Antibody substitutions against a Pseudomonas phage tail assembly chaperone-like domain-containing protein

Target sequence: MMKALIQDGAVVGFVTGDAMGERLPEGLPVGVGWRFERGVFSAPIDAPLPGVSLLVERAWRDGELAQWLWLRDRHRDQLDLAVDTTLTSEQFSALLIYLQALRDWPQSNAFPDVSARPMPPTFLEQMRMDQ

Starting antibody Fv, numbered sequentially along each chain: VH: QVQLVQSGAEVKKPGASVKVSCKAFGYTFTYYNIHWVRQAPGQGLEWVGWINVFIDLTNYAQKFQGRVTMTRDTSISTAYMELSRLRSDDTAVYYCARSDDDAYYFDIWGQGTMVTVSS VL: DIQMTQSPSSVSASVGDRVTIACRASESILDSLNWYQQRPGKAPQLLIYAADNLHSGVPSRFSGSGSGTDFTLTINSLQPEDFATYYCQQYFDGQYTFGGGTKLEIK

Predicted structure:
Amino acid sequence: MMKALIQDGAVVGFVTGDAMGERLPEGLPVGVGWRFERGVFSAPIDAPLPGVSLLVERAWRDGELAQWLWLRDRHRDQLDLAVDTTLTSEQFSALLIYLQALRDWPQSNAFPDVSARPMPPTFLEQMRMDQ
Amino acid sequence: QVQLVQSGAEVKKPGASVKVSCKAFGYTFTYYNIHWVRQAPGQGLEWVGWINVFIDLTNYAQKFQGRVTMTRDTSISTAYMELSRLRSDDTAVYYCARSDDDAYYFDIWGQGTMVTVSS
Amino acid sequence: DIQMTQSPSSVSASVGDRVTIACRASESILDSLNWYQQRPGKAPQLLIYAADNLHSGVPSRFSGSGSGTDFTLTINSLQPEDFATYYCQQYFDGQYTFGGGTKLEIK
């Protein structure tokens, strides 16, 4: 779970795990330079909504890899044990393609534009929602 | 027991092509990627590119775009690098090296293949 | 493109010395840096990955440090087998760029 680090009423970074930070609202593109007042995140008053910094977008990419790498590991373990795989071979290939696109994301000309992020295959989004 | 074994030395004329092979032993070939790194005599290491063995996706250093092709044959656990339109400054030892998908380091290296481009 | 600069290009030292080799990136690469050793006539071997993690089987006299743009490799008590060339390598941008190398010679 990603949380914002606050210093002097402004977002200065992001953390995961047990580190102290403020929980991010779903669907809100909180970025470095945003204000945090009275428990509410807001865009800077005197600036347009800031884009996500290069470091923040790399942190998102890293978190996305971390969220899904266990599926690859499980599939390989299942193949090595000669048991039925939970993912189909098509789902596994789509997973590997997505993971590679994530690794390559920081070198894309569109990086760090959030609207141009690699798109996960549908079954990953379904798994995320079924949590 | 994990090793990468490369094809033997090559002597080529300028304008020719060379294809170097790299055969994997002792591990599941499709779980790792193969990188190619070259070293001109007396010079440092230079990354040429890599191939994602499972999905057959390649990424080349910009210097080599248009002249290098990396392929693999998973039935014989072998990766290939082909370099075309050779010049004398392509004279180098060419190494293959493997990396895990999750790791961006080269933990096992082939013995190297000397490619000499002259006259 | 991210350039990697190693310094010094060569260093002479005696057995038992502490040697520090520097690597500088042209822009921040966080901790995305590996170190390799290449003995004369041999393929390179991994020493350190992700700036400061010792690869399995590497002697504890080797250590890495740094983040951002400035990185170091330290050999705490130089041994005769440490006579080699050392390379840093970044992977931050999906290009696997090596530094120019530092040749370590025994005095």

All structures and binding outcomes here are computed predictions, not measurements.

What happens with heavy-chain Y104R, which replaces a CDR-H3 tyrosine resting against target R103?

Result: The candidate ranks worse than the starting design, which remains the baseline. No reliable binding pose emerges, but a positive side chain beside the target's arginine would plausibly be repelled where a neutral ring can pack.

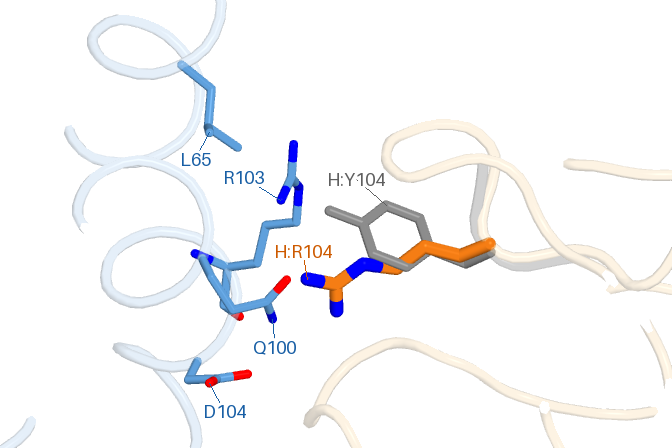
Heavy-chain Y104R is overlaid on the earlier pose, with the old side chain gray, the new one orange, and target L65, Q100, R103 and D104 blue. Throughout, dashed lines are the polar contacts of just the one model drawn; the text follows the consensus of the predictions, so the two can differ.

Heavy-chain F54 in CDR-H2 lies against target F92 and L96. How does F54L fare?

Result: It is predicted to bind far worse, and the antibody cannot be placed with confidence. Leucine is also hydrophobic, so this nonpolar patch probably needs the reach or flat face of the ring.

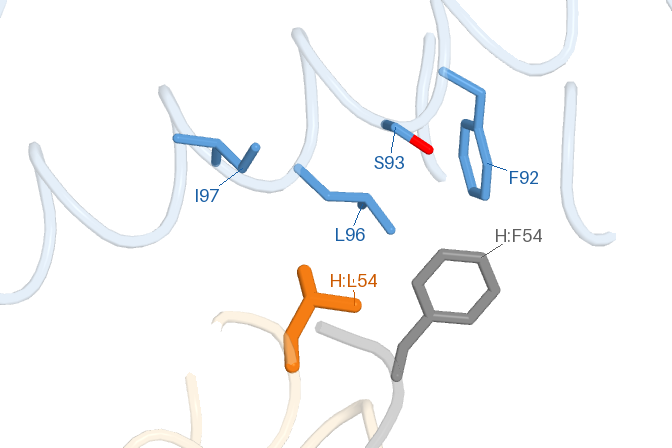
Heavy-chain F54L is shown with target F92, S93, L96 and I97.

What does light-chain S32D do at a CDR-L1 position that has no consistent contact with the target?

Result: It comes out ahead in the prediction and becomes the baseline. The aspartate forms a salt bridge with target R58. That charge pairing likely explains the gain, although the pose also shifts.

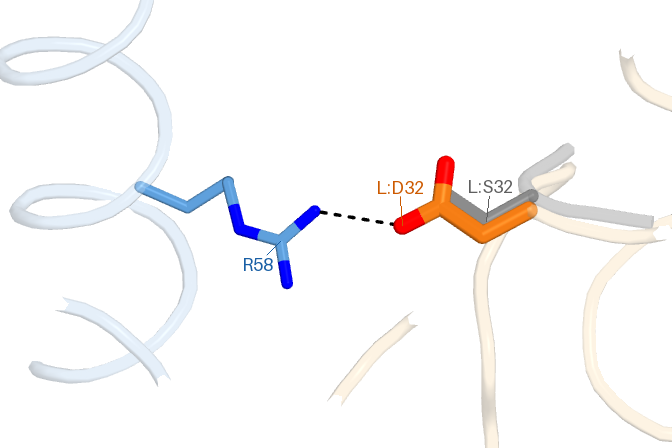
Light-chain S32D is shown with target R58.

Heavy-chain D101 in CDR-H3 forms salt bridges with target R72 and R76, packs against R72 and R103, and makes a backbone hydrogen bond to R103. What follows from D101F?

Result: The calculation strongly disfavors it. The ring meets target L99 and Q100, the backbone bond survives, and heavy-chain Y31 and A103 gain backbone hydrogen bonds to target R76 and R103, respectively. These apparently cannot replace the lost pairing of an acid with neighboring arginines.

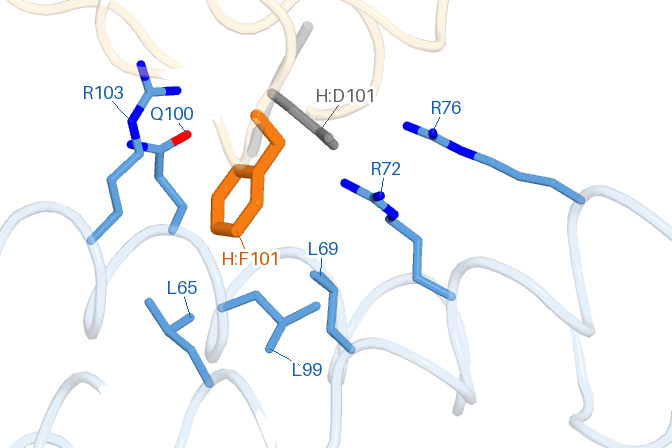
Heavy-chain D101F appears among target residues including R72, R76, L99, Q100 and R103.

How does light-chain F92Y compare, adding a hydroxyl to the CDR-L3 ring that leans on target R58?

Result: It ranks about the same, and the baseline keeps phenylalanine. Tyrosine leans on target R58 too, suggesting that the shared ring supplies the contact and the hydroxyl adds little.

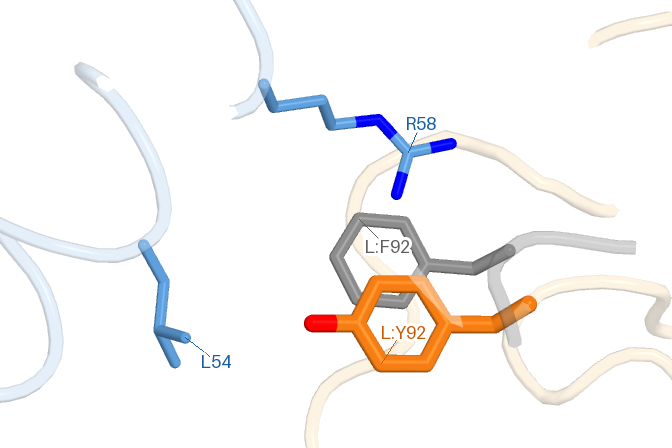
Light-chain F92Y is shown with target L54 and R58.

Heavy-chain N52 in CDR-H2 hydrogen-bonds to target Q100. What is the effect of N52Y?

Result: This substitution is predicted to be harmful. Tyrosine trades the hydrogen bond for packing against target L96 and Q100. Heavy-chain I55 also loses touch with target Q100, and heavy-chain N59 loses its hydrogen bond to target Q107, so the larger ring may disturb the fit of the loop.

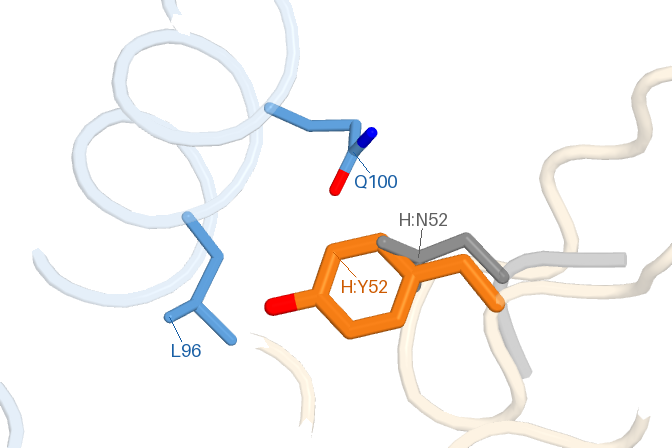
Heavy-chain N52Y is shown with target L96 and Q100.

What about heavy-chain N59F, which replaces the CDR-H2 amide bonded to target Q107?

Result: It comes out far behind in the prediction, without a dependable pose. Phenylalanine cannot make that side-chain hydrogen bond, and its bulk may be hard to accommodate in this polar spot.

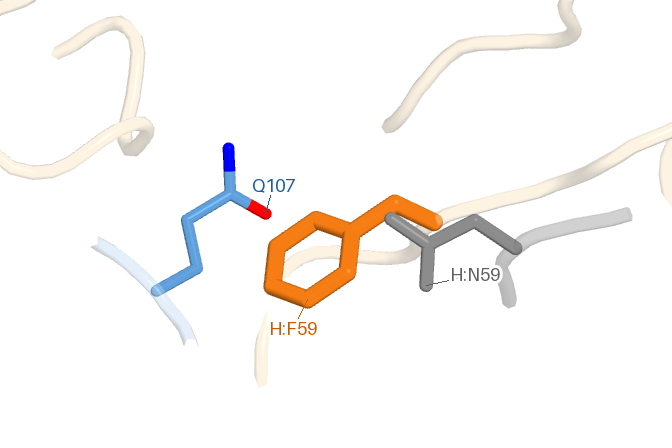
Heavy-chain N59F is shown with target Q107.

Heavy-chain L57 in CDR-H2 only grazes target Q100 and D104. Where does L57R rank?

Result: It is roughly level with the baseline and is not kept. Arginine grazes the same residues without forming a salt bridge to target D104. Elsewhere, heavy-chain D100 gains a salt bridge with target R72, with no net benefit. Such a loosely engaged position probably leaves some freedom of side chain.

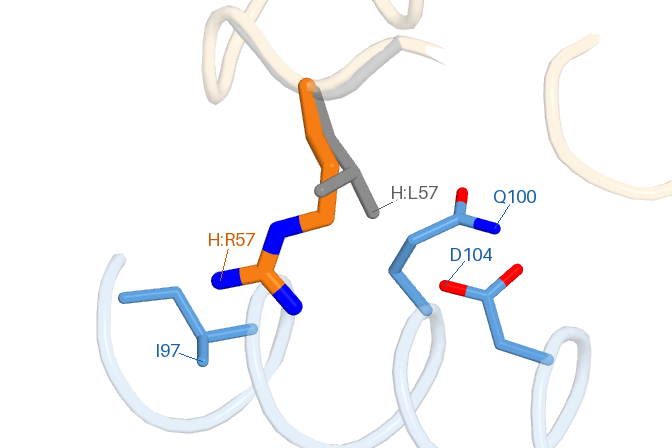
Heavy-chain L57R appears with target I97, Q100 and D104, the old binder overlaid on the new pose.

Heavy-chain D102 in CDR-H3 touches target L69 and R72 and forms a salt bridge with the latter. What does D102M do?

Result: The candidate is predicted to bind better and becomes the baseline. Methionine settles against target L69, L99 and R103, while heavy-chain A103 gains a backbone hydrogen bond to target R103. A flexible nonpolar side chain seems to suit these leucines well enough to outweigh losing both the salt bridge and the bond from heavy-chain N59 to target Q107.

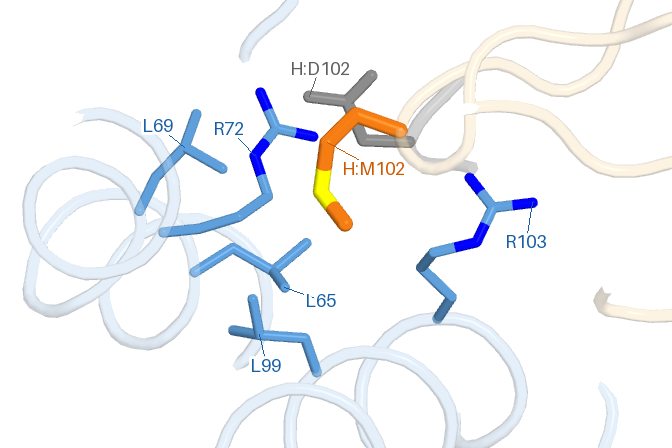
Heavy-chain D102M appears with target L65, L69, R72, L99 and R103, the old binder overlaid on the new pose.

Heavy-chain Y31 in CDR-H1 rests on target R76 and hydrogen-bonds to target D80. How does Y31L fare?

Result: It ranks far worse and yields no trustworthy pose. Leucine has neither a flat ring to lay against the arginine nor a hydroxyl for the aspartate, and either loss could matter.

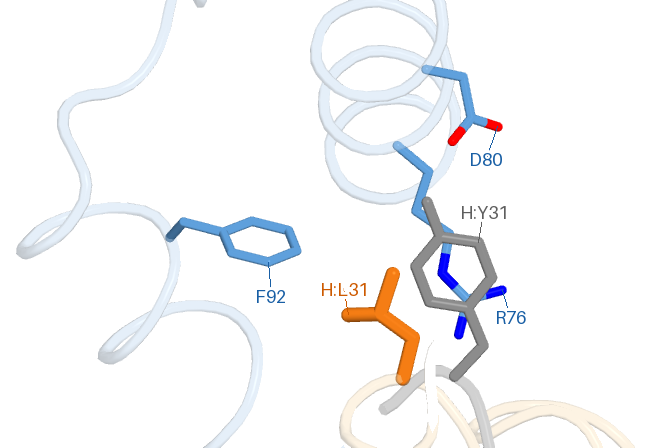
Heavy-chain Y31L is shown with target R76, D80 and F92.

What comes of light-chain L30E, which puts an acid in place of the CDR-L1 leucine packed against target L55?

Result: The calculation favors it, and it joins the baseline. Glutamate only brushes target L55 and R58. Meanwhile, light-chain F92 gains packing and a backbone hydrogen bond with target R58, and heavy-chain M102 reaches target R72. The glutamate's own contacts do not explain the gain, which may reflect these adjustments or longer-range attraction to the arginine.

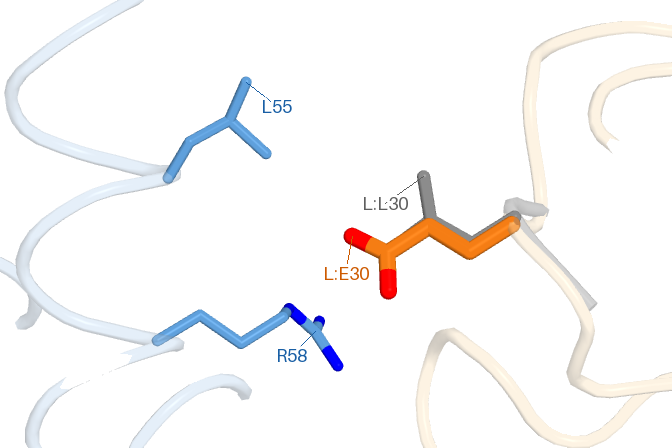
Light-chain L30E appears with target L55 and R58, the old binder overlaid on the new pose.

Light-chain G94 in CDR-L3 makes only faint contact with target Q107. What does G94N change?

Result: It is predicted to be harmless but no real help, so glycine stays. Asparagine hydrogen-bonds to the backbone of target R103 and packs against target Q107. The cost of shedding water or giving up glycine's flexibility may offset those contacts.

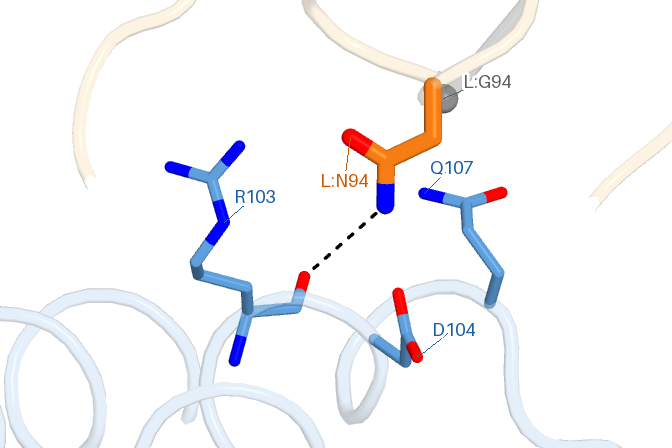
Light-chain G94N is shown with target R103, D104 and Q107.

And light-chain G94F, at the same glycine near target Q107?

Result: This candidate is predicted to bind far worse. The ring merely skims target R58, R61 and Q107, and the pose shifts. Heavy-chain D100 and D101 lose their salt bridges to target R72 and R76, respectively, and heavy-chain M102 leaves target R72. Since asparagine fits, the bulkier ring probably pushes the antibody out of position.

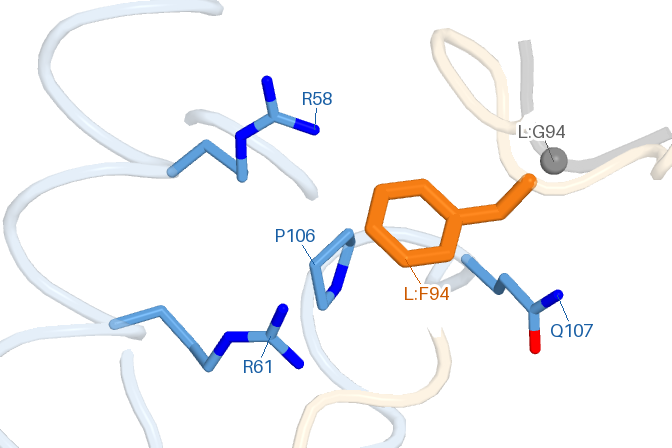
Light-chain G94F appears with target R58, R61, P106 and Q107, the old binder overlaid on the new pose.

How does heavy-chain Y31K compare, placing a positive charge where tyrosine meets target R76 and D80?

Result: It is strongly disfavored by the calculation, and its placement is uncertain. Lysine could in principle pair with target D80, but it lacks the ring and may be repelled by target R76. Together with Y31L, this suggests a site suited to tyrosine's combination of ring and hydroxyl.

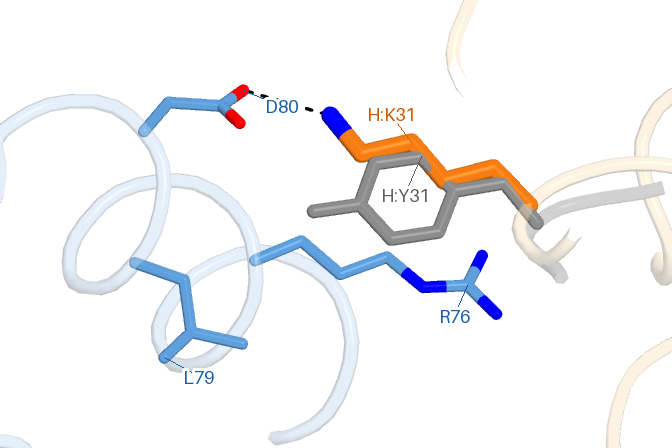
Heavy-chain Y31K is shown with target R76, L79 and D80.

Which design ranks best overall? It carries heavy-chain D102M and light-chain S32D/L30E, and is predicted to bind far better than the start.

Final sequence: VH: QVQLVQSGAEVKKPGASVKVSCKAFGYTFTYYNIHWVRQAPGQGLEWVGWINVFIDLTNYAQKFQGRVTMTRDTSISTAYMELSRLRSDDTAVYYCARSDDMAYYFDIWGQGTMVTVSS VL: DIQMTQSPSSVSASVGDRVTIACRASESIEDDLNWYQQRPGKAPQLLIYAADNLHSGVPSRFSGSGSGTDFTLTINSLQPEDFATYYCQQYFDGQYTFGGGTKLEIK

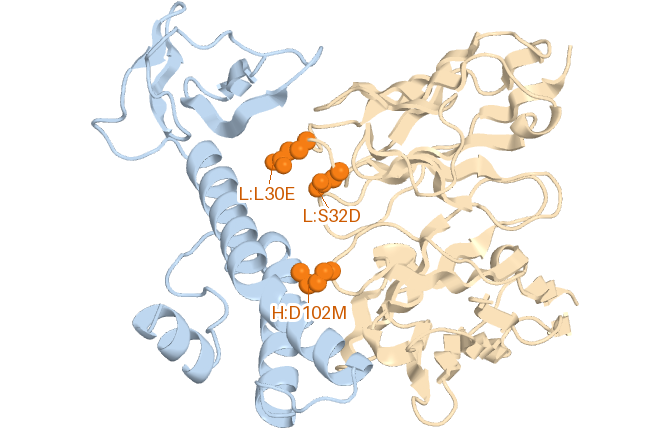
The final complex shows the target in pale blue and the binder in pale orange, with side chains that differ from the start as orange spheres.

What does this target want from a binder? The predictions favor acids facing its arginines: heavy-chain D101 at target R72 and R76, and light-chain D32 and E30 near target R58. At heavy-chain position 102, however, they prefer methionine to aspartate, among target L65, L69 and L99.

They also favor aromatic rings, with heavy-chain Y31 at target R76 and D80, heavy-chain F54 at target F92 and L96, and heavy-chain Y104 at target R103. Phenylalanine or tyrosine serves at light-chain position 92. Compact amides suit heavy-chain positions 52 and 59, perhaps through size at 59, since its hydrogen bond proves dispensable. Heavy-chain W50, I55 and D100 also contact the target in the final model, but are not varied.

The predictions argue against large rings at heavy-chain positions 52, 59 and 101 or light-chain position 94, positive charges at heavy-chain positions 31 and 104, and leucine in place of heavy-chain Y31 or F54.